Target, a bacterial nitrate reductase molybdenum cofactor assembly chaperone: MMIATATVLDHLAALITYPGEKYLERLRDSWVALAREYPAAAETLQPFIEYSAKLDVAELEEAYTRTFDINPVCCLEVGWQLFGEEYERGAFLVKMRQALRENGLSESTELPDHLCHILPLLGRLDTAGAGPLVTACVLPAIDKMIAGFTDAKNPFECVLKTIRSVLRERYAATSGGNSVE

Starting design, a 71-residue minibinder: MRRELRREIRKLVEEILELASEEELEEFRDILEEFERFEEAEERGEGGSFTLSDIVRLYRAVKHFFRRVRR

The target site includes an acidic helical face (E61, E62, T65, R66, D69, I70), nearby Y18, and a loop running from E107 to L111. The binder meets it with its N-terminus and helices 1 and 3. Every structure and outcome here is computed, and none comes from measurement.

Let's talk about L5S. Binder L5, in helix 1, rests against target I70. The edit is predicted to hurt binding, and the starting design remains the incumbent. No reliable pose emerges; serine is probably too small and polar to cover I70.

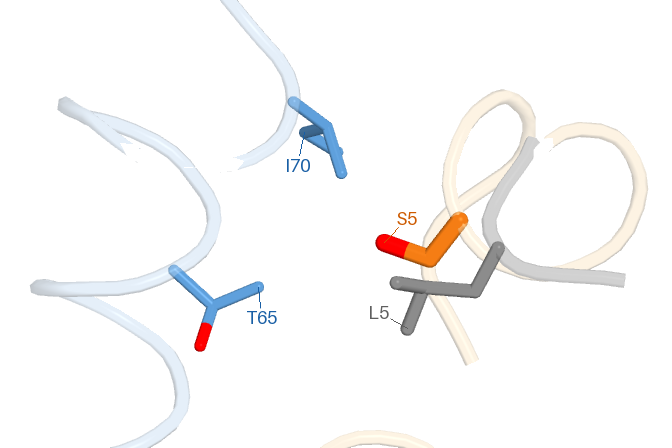
L5S overlaid on the earlier pose near target T65 and I70, with the old side chain gray, the new one orange and target residues blue. The close-ups each come from a single predicted structure, whose polar contacts are dashed; the text goes by what most predictions agree on, which may be fewer bonds.

M1F replaces the binder's N-terminal methionine, which touches target E62, T65, R66 and I70. It yields a tighter predicted binder and becomes the incumbent. F1 lies against target T65, R66 and I70, while binder E4 loses contact with I70. A rigid ring may cover this patch better than a flexible chain.

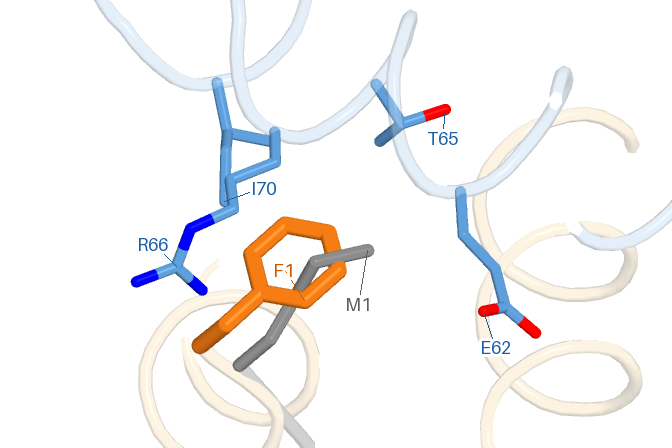
M1F beside target E62, T65, R66 and I70.

F1W/L52Q changes that ring and binder L52, which sits in helix 3 against target E62. This binder is a far weaker predicted hit than the incumbent. Its placement is uncertain, and this design alone cannot separate the two edits.

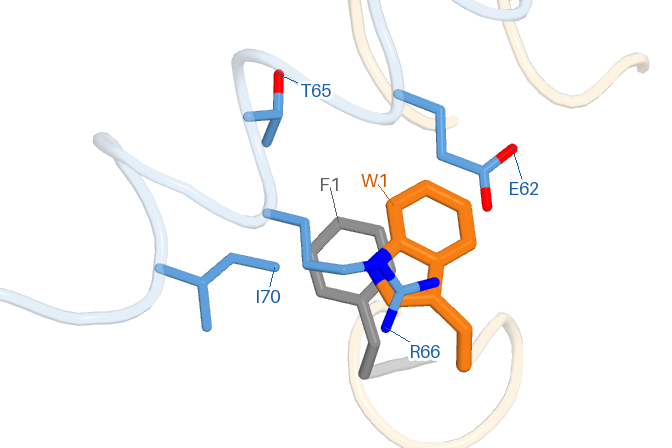
F1W beside target E62, T65, R66 and I70.

If F1H is made, replacing the phenyl ring on target T65, R66 and I70, the binder is expected to bind far worse. No dependable pose results. Histidine's smaller, polar ring is plausibly a poor partner for I70.

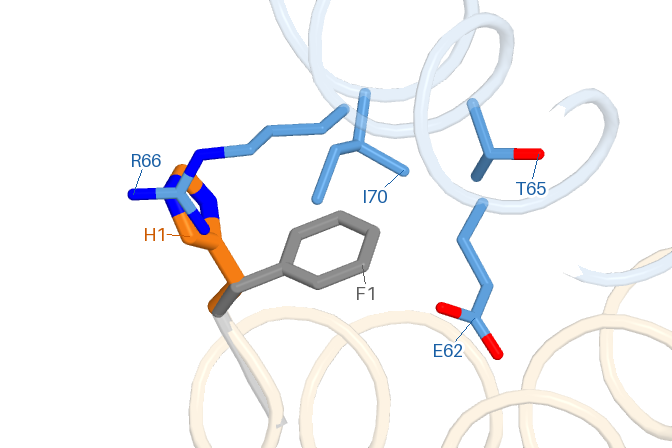
F1H overlaid on the earlier pose near target E62, T65, R66 and I70.

Now consider F1W alone, at the same patch. It greatly hurts predicted binding and leaves the pose unresolved, so tryptophan does harm even without L52Q. Its larger ring may not fit; aromatic character alone seems insufficient.

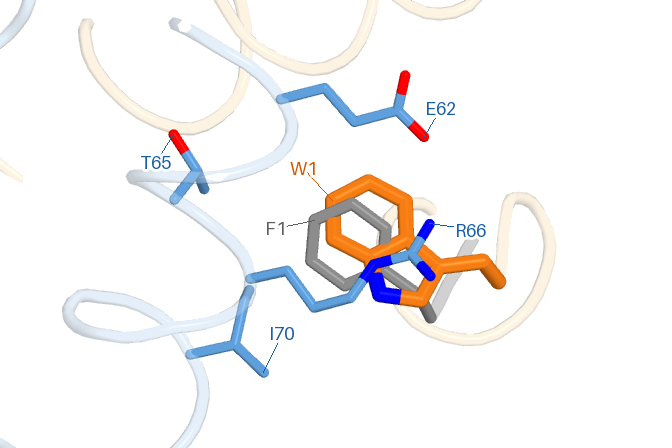
F1W with target E62, T65, R66 and I70.

R60K/H64Y/R71G alters helix 3 and the tail. Binder R60 touches target Y18 and forms salt bridges with D69 and E110, binder H64 touches target T109, and binder R71 pairs with target E107 near R97. The edits yield a far looser predicted binder. Without a trustworthy pose, the loss cannot be assigned to any one of them.

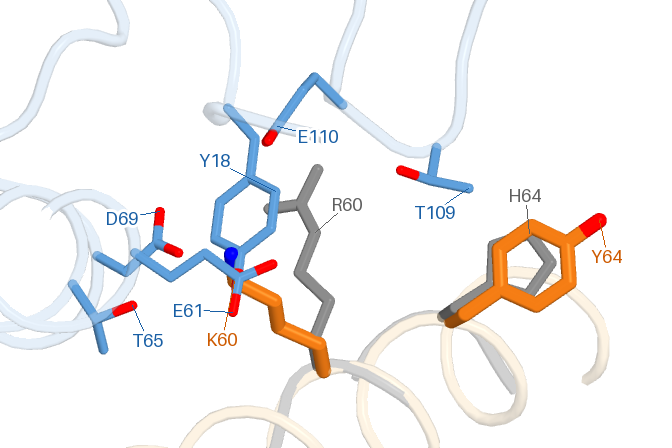
R60K and H64Y overlaid on the earlier pose near target Y18, E61, T65, D69, T109 and E110.

F1M/H64Y removes the ring on target T65, R66 and I70 and the histidine on target T109. The result is a weaker predicted hit than the incumbent, with no settled pose. Undoing M1F probably costs something, but the starting design docks with methionine, so H64Y may contribute too.

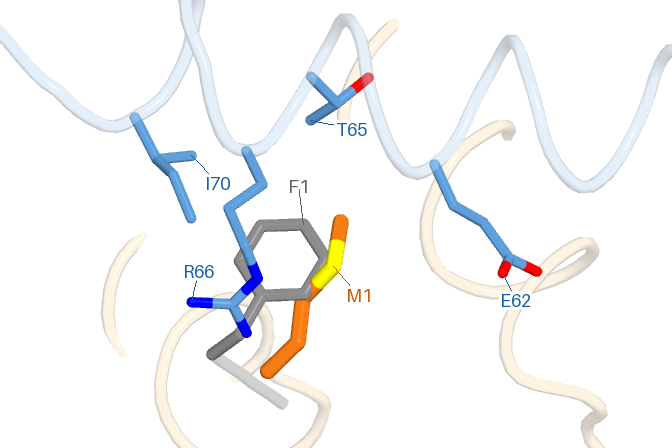
F1M beside target E62, T65, R66 and I70.

R60Q/H64R replaces the arginine on target Y18, D69 and E110, along with the histidine on target T109. If both edits are made, the binder is expected to bind better, and they join F1 in the incumbent. Binder Q60 keeps target Y18 and trades the salt bridges for hydrogen bonds to T65 and D69. Binder R64 touches target T109, as binder R67 now does. A neutral amide may fit this spot better than a long cation, though neither edit is tested alone.

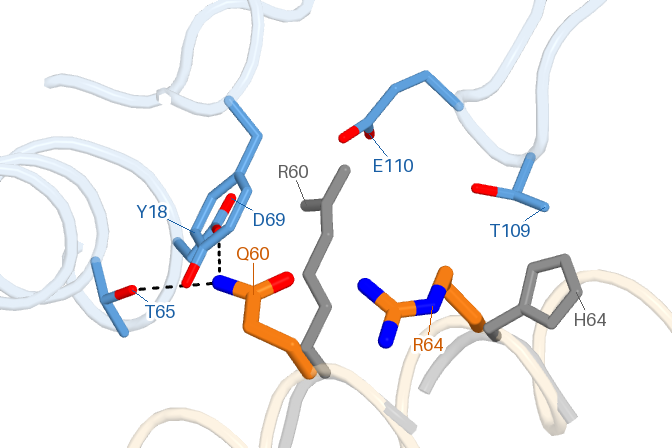
R60Q and H64R with target Y18, T65, D69, T109 and E110.

Let's turn to R57L. Binder R57, in helix 3, forms a salt bridge with target E61. The edit badly hurts predicted binding, and no clear pose remains. Leucine cannot pair with the carboxylate, which likely explains the loss.

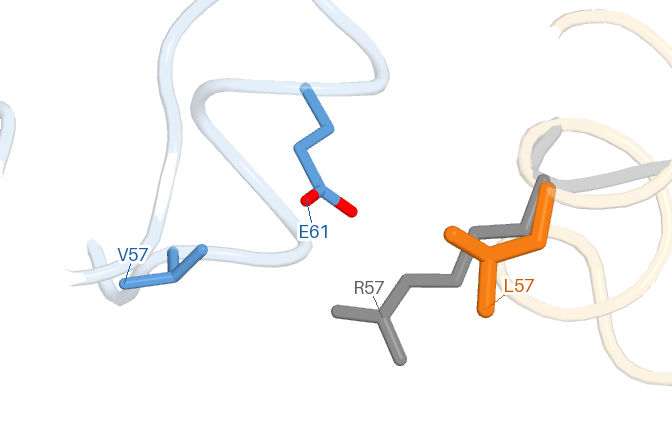
R57L overlaid on the earlier pose near target V57 and E61.

Y59N shrinks a helix 3 residue that lies across target T65, D69 and I70 and hydrogen-bonds to the D69 backbone. Applied to the incumbent, it yields a far looser binder in the prediction. The placement is uncertain, but asparagine presumably cannot replace the ring's broad surface.

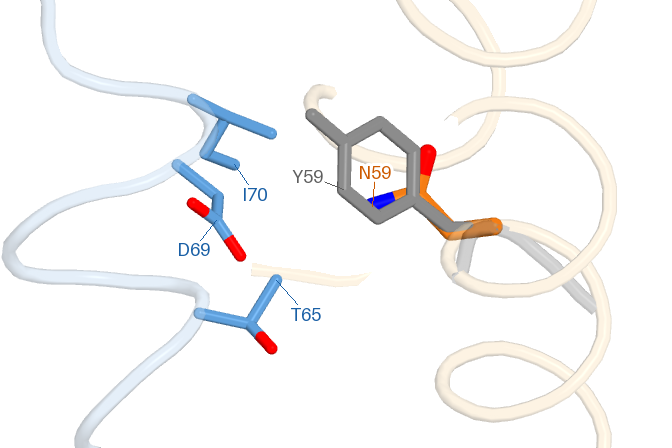
Y59N overlaid on the earlier pose near target T65, D69 and I70.

V56I/R57K/Y59F changes that tyrosine, the arginine paired with target E61, and binder V56, which touches target E61 and E62. This binder is a weaker computed hit than the incumbent. Binder K57 keeps the salt bridge, and F59 keeps the packing without the hydrogen bond. Binder I56 touches only target E62, and binder L5 leaves target I70. The bulkier isoleucine may shift the helices.

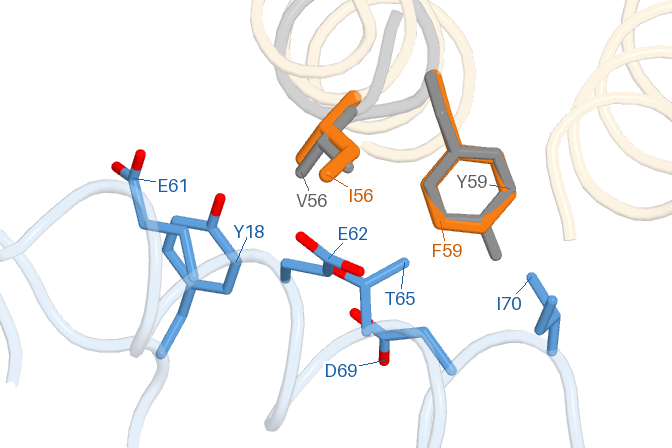
Y59F and V56I with target Y18, E61, E62, T65, D69 and I70.

R57K/Y59F/R67N repeats two of those edits and replaces binder R67, which pairs with target E77 and touches T109 and L111. With these edits the binder is expected to bind better, and all three enter the incumbent. Binder K57 and F59 make the same contacts as in the previous design. Binder N67 gives up target E77, stays on L111 and hydrogen-bonds to the T109 backbone. Binder R71 gains a salt bridge to target E107 and a hydrogen bond to the S108 backbone, though it nears the like-charged R97.

A closer fit to the target loop may explain the gain. The contrast with the previous design suggests that R67N helps, that V56I hurts, or both.

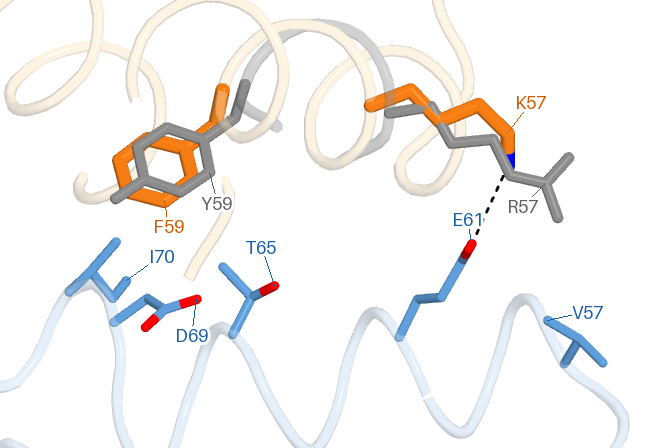
Y59F and R57K with target V57, E61, T65, D69 and I70.

Next, take L52D/V56A/R70Y. Binder L52 touches target E62, binder V56 touches target E61 and E62, and binder R70 touches target L111 near R89. The combination severely hurts predicted binding and gives no credible pose. Aspartate may repel E62 and alanine may leave a gap, but the edits are not separated.

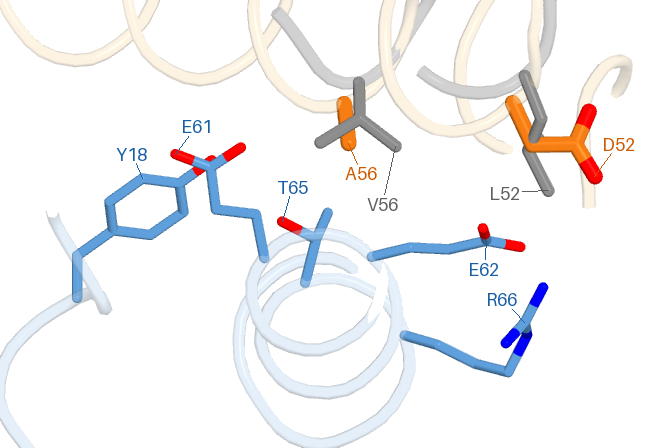
V56A and L52D with target Y18, E61, E62, T65 and R66.

F1L/Q60M replaces the ring now covering target E62, T65, R66 and I70, and the glutamine that touches target Y18 and bonds to T65 and D69. It yields a far looser modelled binder. Binder L1 reaches only target E62 and R66, and binder M60 keeps only target Y18. Lost packing and lost hydrogen bonds could both contribute.

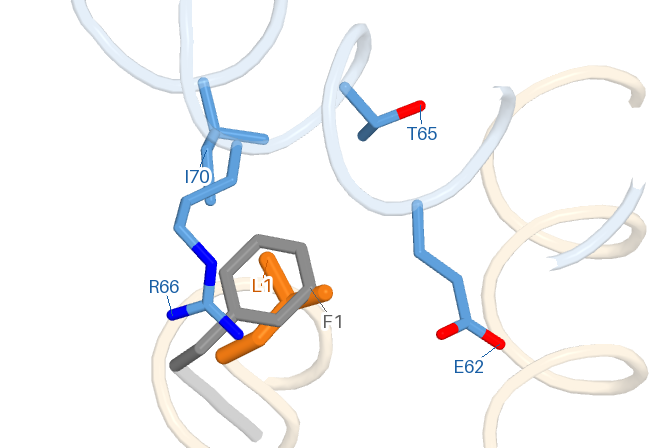
F1L beside target E62, T65, R66 and I70.

Q60V/K63S/R64L removes the same glutamine, binder K63 with its salt bridges to target D69 and E110, and binder R64 on target T109. This binder is a far weaker predicted hit than the incumbent. Its pose is unresolved; stripping polar partners from around target D69 is a likely cause.

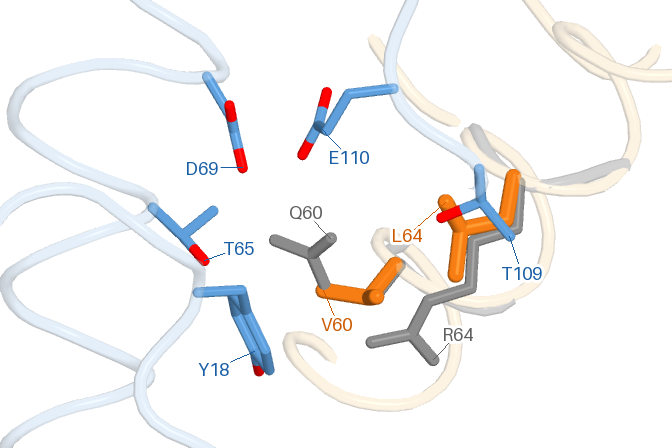
Q60V and R64L overlaid on the earlier pose near target Y18, T65, D69, T109 and E110.

If F59M is made, replacing the ring across target T65, D69 and I70, the binder is expected to bind worse. Methionine only grazes those residues, and binder R71 loses its bond to the target S108 backbone. As with Y59N, the missing flat ring probably matters.

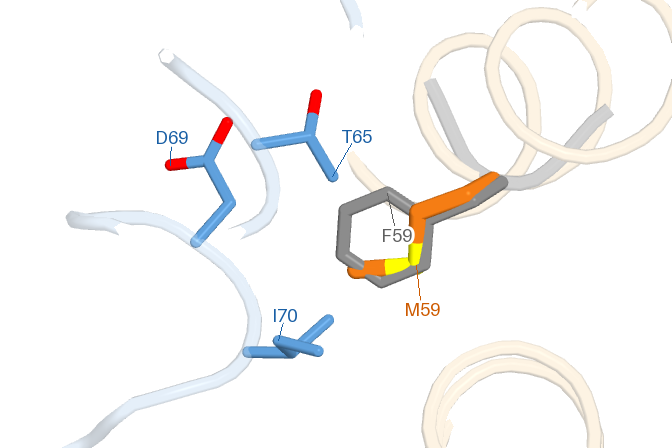
F59M beside target T65, D69 and I70.

The best design carries M1F/R57K/Y59F/Q60 and the changes along the target loop, in full M1F/R57K/Y59F/R60Q/H64R/R67N, and is predicted to bind far better than the start: FRRELRREIRKLVEEILELASEEELEEFRDILEEFERFEEAEERGEGGSFTLSDIVKLFQAVKRFFNRVRR

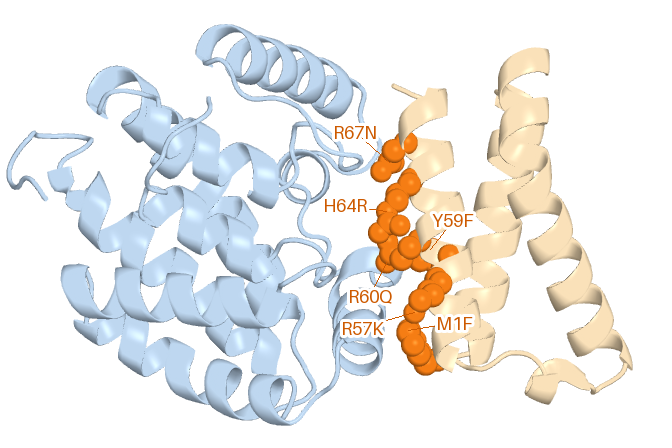
The final complex, with the target pale blue, the binder pale orange and side chains that differ from the start as orange spheres.

The predictions favor nonpolar cover around target T65 and I70: phenylalanine at binder position 1, leucine at 5, and an aromatic ring at 59, whose hydroxyl appears dispensable. Along the acidic face, they favor a positive residue at binder position 57 for target E61. On the less direct evidence of combined edits, they also favor binder Q60 and K63 around target D69, binder L52 and V56 against target E62, and binder R64, N67 and R71 along the target loop.

They disfavor histidine or tryptophan at binder position 1, serine at 5, leucine at 57, and asparagine or methionine at 59. Combinations that resize binder V56, make L52 polar or put a nonpolar residue at position 60 also fare poorly.